Client: The target is a TusA family sulfurtransferase from an Alkalilimnicola species: MTRRGGMSHEYYLDLRGQRAPEPLLHTETYARQLCAGDSLLLELDDPDSLPGLEDWAGRHHCRLLIEPGQGDIRRVRLELDD

The starting design is a 72-residue minibinder: NSPEERTRRRLRELRRKKRRLVEKFEELQREEPSPQRERMFEQLLENFEEAVEERDADTAERIVNLMEIVVQ

Where do they meet?

Consultant: The binder's second helix lies along a target strand running from His9 to Asp14, while its third helix faces the target's helical Thr29, Tyr30 and Gln33. Binder Leu44, Ile63 and Leu66 gather around target Tyr11. Every structure and outcome here is a prediction, with no binding measurements behind it.

Client: What does the first step, p.Met40Gln, do?

Consultant: The modelled interface deteriorates. In helix 2, binder Met40 rests against target Tyr12, Leu13 and Asp14. Glutamine hydrogen-bonds to the target's Tyr30 and Tyr12 backbone, but loses Asp14, as does binder Arg39. The new bonds may not repay the cost of burying a polar amide. The starting design remains the template, the best design so far, on which each mutation is made.

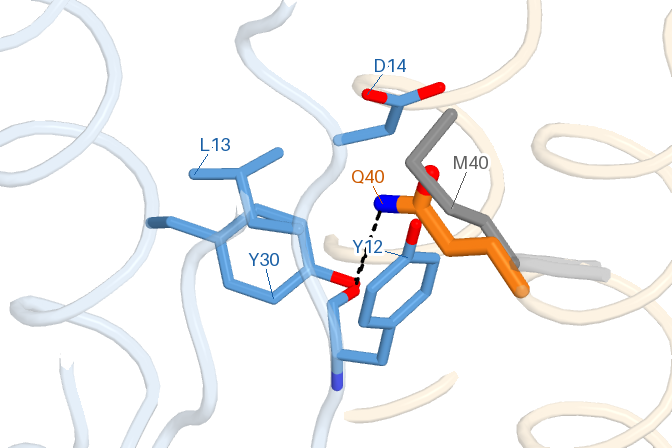
Position 40 in p.Met40Gln, with the old side chain gray, the new one orange, and target Tyr12, Leu13, Asp14 and Tyr30 blue. Dashes in these pictures mark polar contacts in a single prediction; the text goes by what most predictions agree on, which may be fewer bonds.

Client: And p.Asp56Lys, in a binder loop?

Consultant: It makes the modelled interface deteriorate. Aspartate only grazes target Gly6 and Met7, and the lysine variant cannot be placed reliably, so the contacts leave the result unexplained.

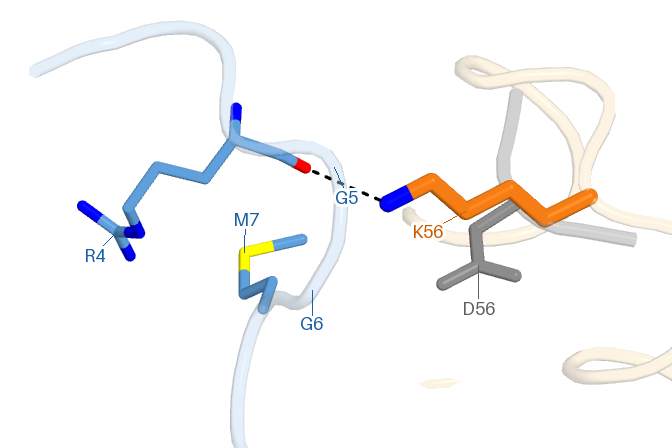
The p.Asp56Lys mutation beside target Arg4, Gly5, Gly6 and Met7.

Client: What about p.Arg62Asn, in helix 3?

Consultant: The modelled interface holds about level, and the template stays. Arginine leans on target Gln33 and Cys35. The shorter asparagine gives up Cys35 but hydrogen-bonds to the Gln33 backbone, while binder Arg39 loses its salt bridge. Gains and losses may roughly cancel.

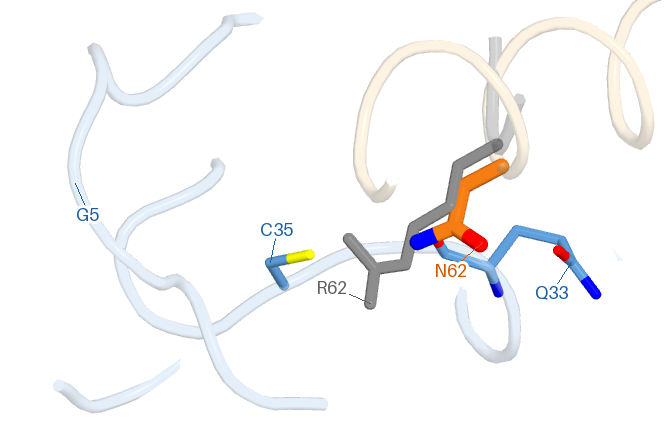
Target Gly5, Gln33 and Cys35 around p.Arg62Asn.

Client: How does p.Glu50His fare?

Consultant: Here the modelled interface deteriorates. From helix 2, glutamate touches Met7 in a target loop, whereas histidine finds no lasting partner, which probably removes some support from the edge of the site.

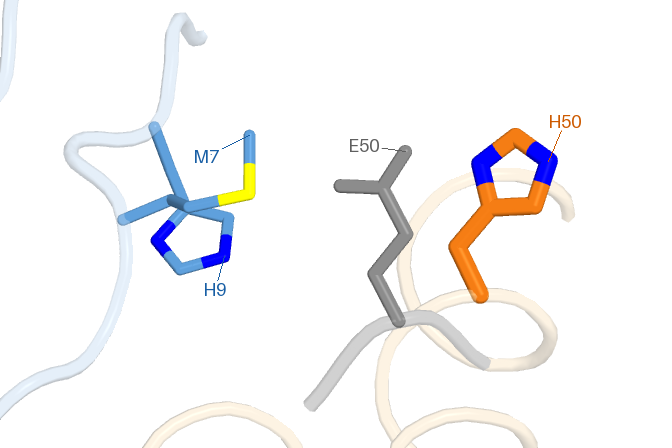
A view of p.Glu50His with target Met7 and His9.

Client: What happens with p.Met40Tyr?

Consultant: The modelled interface deteriorates sharply, and no dependable arrangement of the complex emerges. Flexible methionine can mould itself to target Tyr12, Leu13 and Asp14, where a rigid ring may not fit.

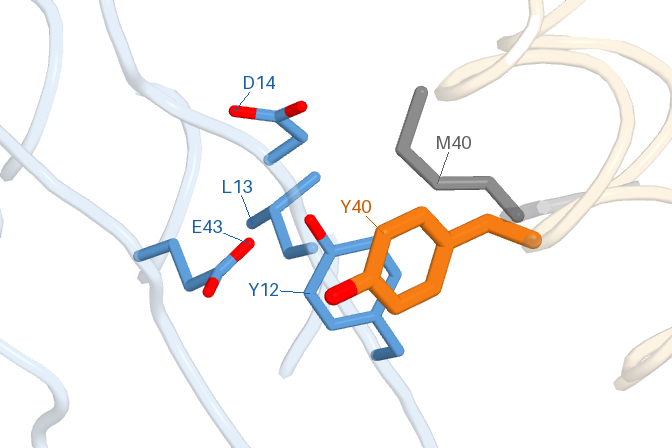
The p.Met40Tyr variant laid onto the template's pose, with target Tyr12, Leu13, Asp14 and Glu43.

Client: And p.Arg62Lys?

Consultant: A large deterioration of the modelled interface follows. Arginine's contacts with target Gln33 and Cys35 give way to an uncertain placement of the binder. Lysine keeps the positive charge and the tolerated asparagine lacks it, so charge alone cannot explain this.

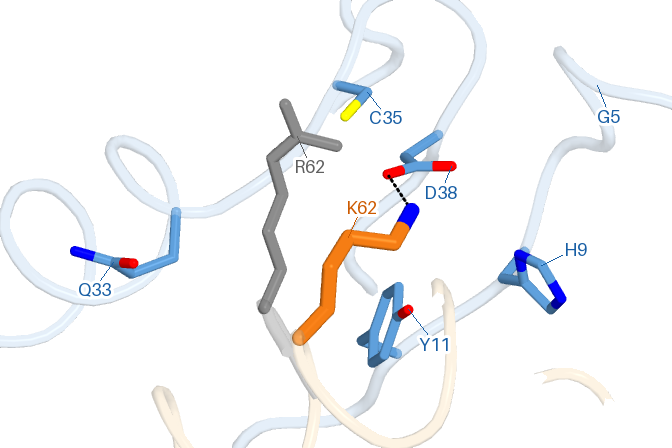
The p.Arg62Lys mutation among target residues including Tyr11, Gln33, Cys35 and Asp38.

Client: What comes of p.Leu44Glu, in helix 2?

Consultant: The modelled interface deteriorates severely. Leucine offers a nonpolar surface to the ring of target Tyr11, and with glutamate the binder has no convincing position. Burying a charge against that ring is a likely cause.

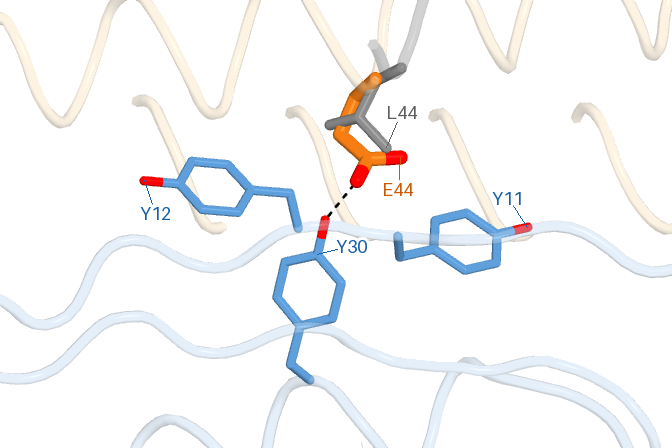
Target Tyr11, Tyr12 and Tyr30 near p.Leu44Glu.

Client: How about p.Arg39Phe, in the same helix?

Consultant: With it, the modelled interface deteriorates greatly. Arginine lies against target Tyr12 and forms a salt bridge with Asp14, despite the like charge of target Arg16 nearby. Phenylalanine cannot pair with an acid, which may be why the variant's docking is uncertain.

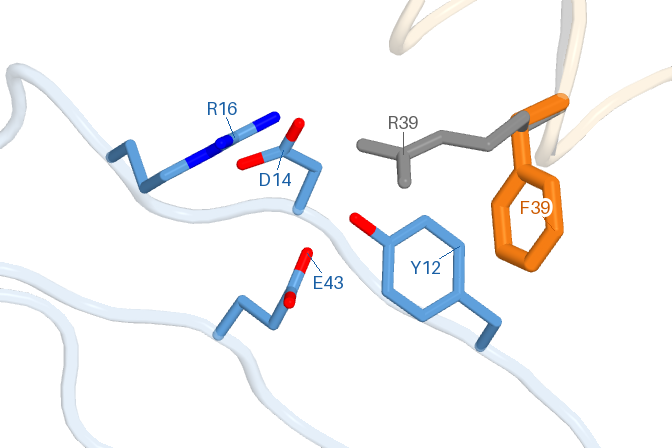
The p.Arg39Phe variant overlaid on the template's pose, with target Tyr12, Asp14, Arg16 and Glu43.

Client: What does p.Leu66Val do?

Consultant: This step makes the modelled interface deteriorate steeply. From helix 3, leucine spans target Tyr11, Tyr30 and Gln33, linking strand and helix. The variant yields no trustworthy complex. Valine is shorter and less suited to helices, and either could matter.

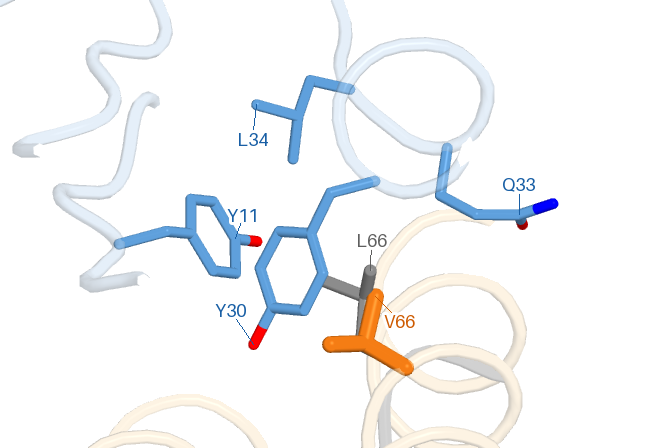
The p.Leu66Val variant set on the template's pose, with target Tyr11, Tyr30, Gln33 and Leu34.

Client: And p.Arg39Trp?

Consultant: The modelled interface deteriorates badly, leaving the binder's position unresolved. Tryptophan might cover target Tyr12, but like phenylalanine it cannot replace the salt bridge to Asp14. Both results suggest that this spot prefers a flexible, charged side chain to a ring.

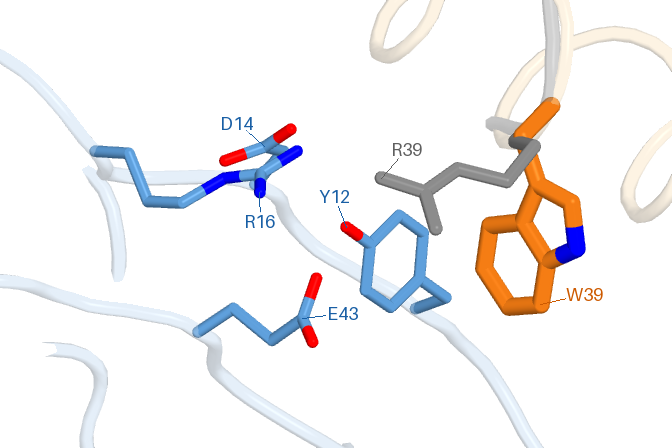
The p.Arg39Trp variant superposed on the template's pose, with target Tyr12, Asp14, Arg16 and Glu43.

Client: What about p.Gln36Ala, in helix 2?

Consultant: The modelled interface improves, and this becomes the template. Alanine touches target Asp14, as glutamine does. Elsewhere, binder Glu50 gains packing and a hydrogen bond with target His9, while binder Ile69 leaves target Thr29. A smaller side chain may let the helix settle better along the strand.

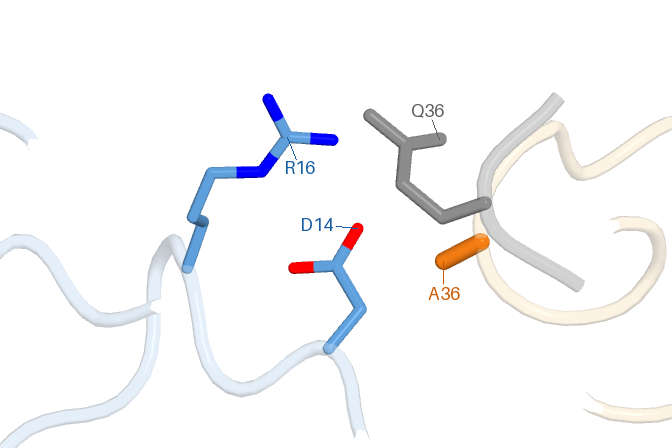
The p.Gln36Ala mutation beside target Asp14 and Arg16.

Client: How does p.Met40Gln fare on this template?

Consultant: Again the modelled interface deteriorates. Glutamine keeps methionine's contacts with target Tyr12 and Leu13, and adds packing and a hydrogen bond with Tyr30. Extra contacts need not help where the surface seems to prefer a pliable, nonpolar partner.

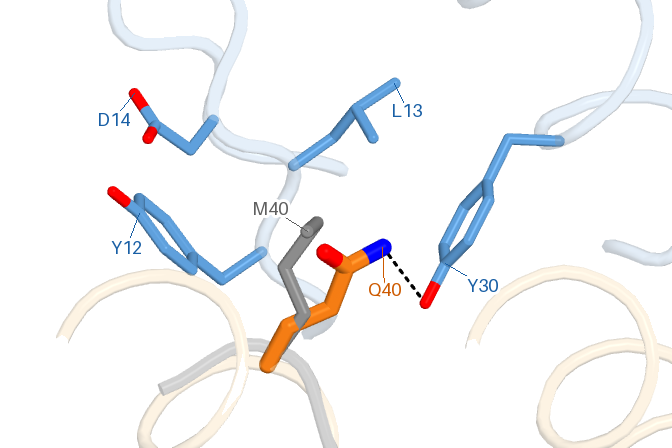
Target Tyr12, Leu13, Asp14 and Tyr30 around p.Met40Gln.

Client: What follows from p.Asp56Glu?

Consultant: The modelled interface deteriorates by a wide margin. Aspartate has no stable target contact in this template, and glutamate merely brushes target Gly6 and Met7, which explains little. Since both keeping and reversing the charge do harm, aspartate may help shape the binder's own loop.

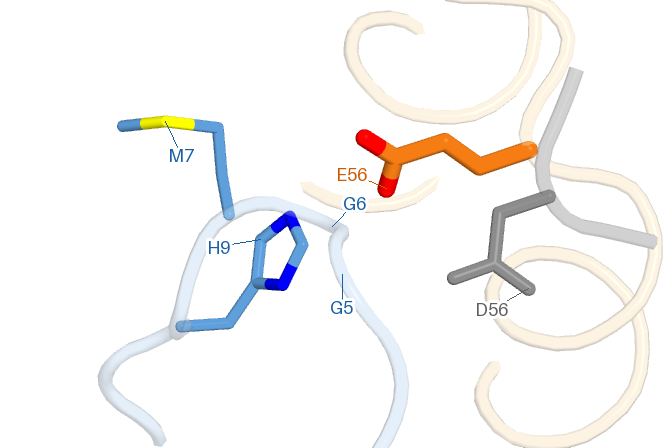
A view of p.Asp56Glu with target Gly5, Gly6, Met7 and His9.

Client: And p.Gln43Asn, in helix 2?

Consultant: It improves the modelled interface and joins Ala36 in the template. Glutamine hardly engages target Glu10, Tyr11 and Tyr12. Asparagine, one methylene shorter, hydrogen-bonds to the backbone of Glu10 and Tyr12 and nestles against both tyrosines, so its amide apparently sits at a better distance from the strand. Binder Ile69 regains target Thr29 and binder Val70 meets target Tyr30, though binder Glu50 loses its packing against target His9.

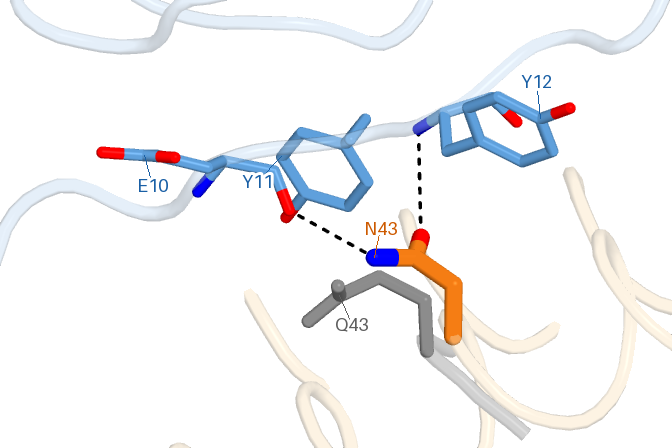
The p.Gln43Asn mutation alongside target Glu10, Tyr11 and Tyr12.

Client: What happens with p.Leu66Phe?

Consultant: The modelled interface deteriorates heavily. Leucine fits among target Tyr11, Tyr30 and Gln33, whereas the phenylalanine variant cannot be docked with any certainty. Taken with valine, this suggests a space that suits leucine's size and shape.

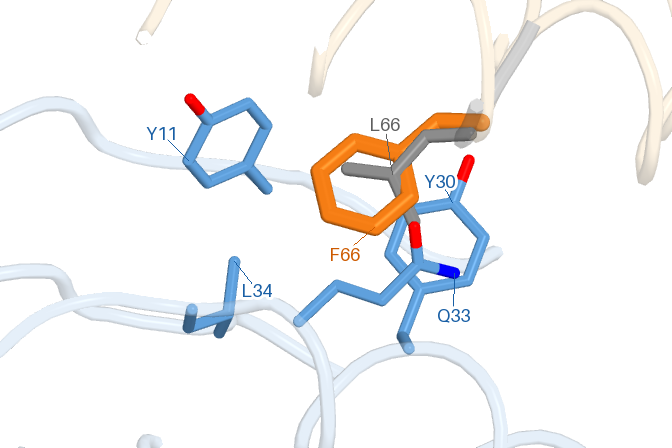
Target Tyr11, Tyr30, Gln33 and Leu34 around p.Leu66Phe.

Client: How about p.Asn47Pro?

Consultant: That brings a major deterioration of the modelled interface. Asparagine hydrogen-bonds to target His9 and the Glu10 backbone and touches Tyr11, while proline only rests against His9. Binder Arg39 also loses its salt bridge, and binder Asn43 loses target Tyr11 and its bond to Tyr12. Proline lacks a backbone NH and probably distorts helix 2, spreading the damage.

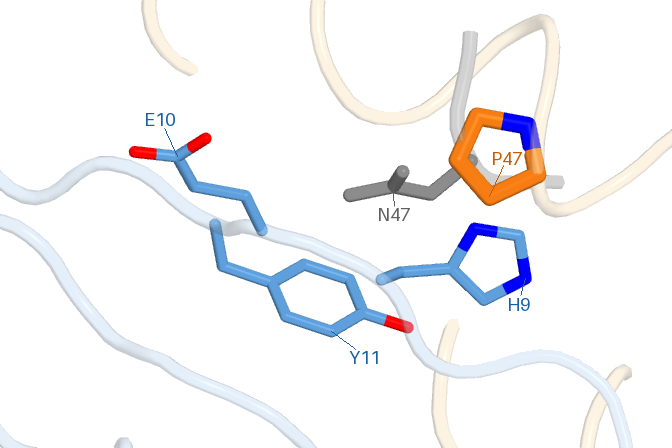
The p.Asn47Pro mutation with target His9, Glu10 and Tyr11.

Client: And p.Ala36Ser?

Consultant: The modelled interface improves, so serine enters the template. It keeps alanine's contact with target Asp14 and adds a hydrogen bond to it, while binder Arg39 gives up its salt bridge there. A small hydroxyl-bearing side chain seems well matched to that carboxylate.

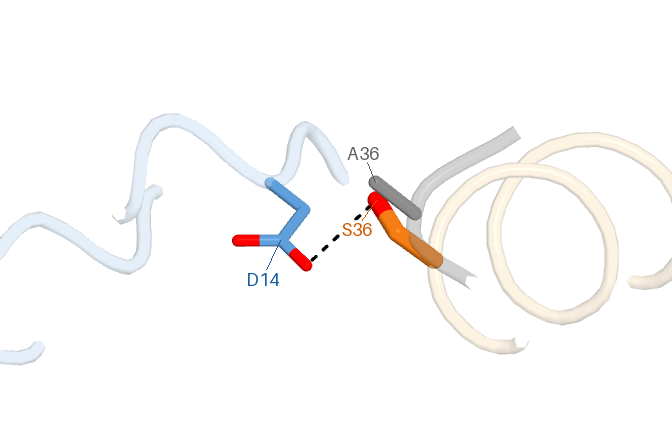
A view of p.Ala36Ser with target Asp14.

Client: Which design comes out best overall?

Consultant: The one carrying p.Gln36Ser/p.Gln43Asn, whose modelled interface is greatly improved over the start and is predicted with confidence. Its Arg39 now pairs with target Glu43. The sequence is: NSPEERTRRRLRELRRKKRRLVEKFEELQREEPSPSRERMFENLLENFEEAVEERDADTAERIVNLMEIVVQ

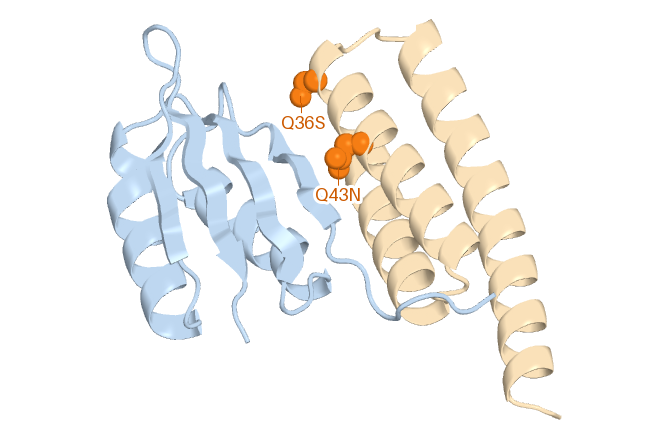
The final complex, with the target pale blue, the binder pale orange, and the side chains changed by p.Gln36Ser/p.Gln43Asn as orange spheres.

Client: So what does this target want from a binder?

Consultant: Along the target strand, the predictions favor short polar side chains: binder Ser36 for target Asp14, and binder Asn43 and Asn47 for the strand's backbone. Beside them, they favor a flexible Met40 and a charged Arg39 on the binder, both against target Tyr12. Around target Tyr11 and Tyr30 they favor nonpolar packing from binder Leu44 and Leu66, accompanied by Ile63 and Val70, which are not varied here. Binder position 62 accepts arginine or asparagine.

On the binder, the predictions argue against rings at 39, 40 and 66, glutamine at 40, an acid at 44, proline at 47, histidine at 50, lysine at 62 and valine at 66. They also favor keeping binder Asp56, however little of the target it touches.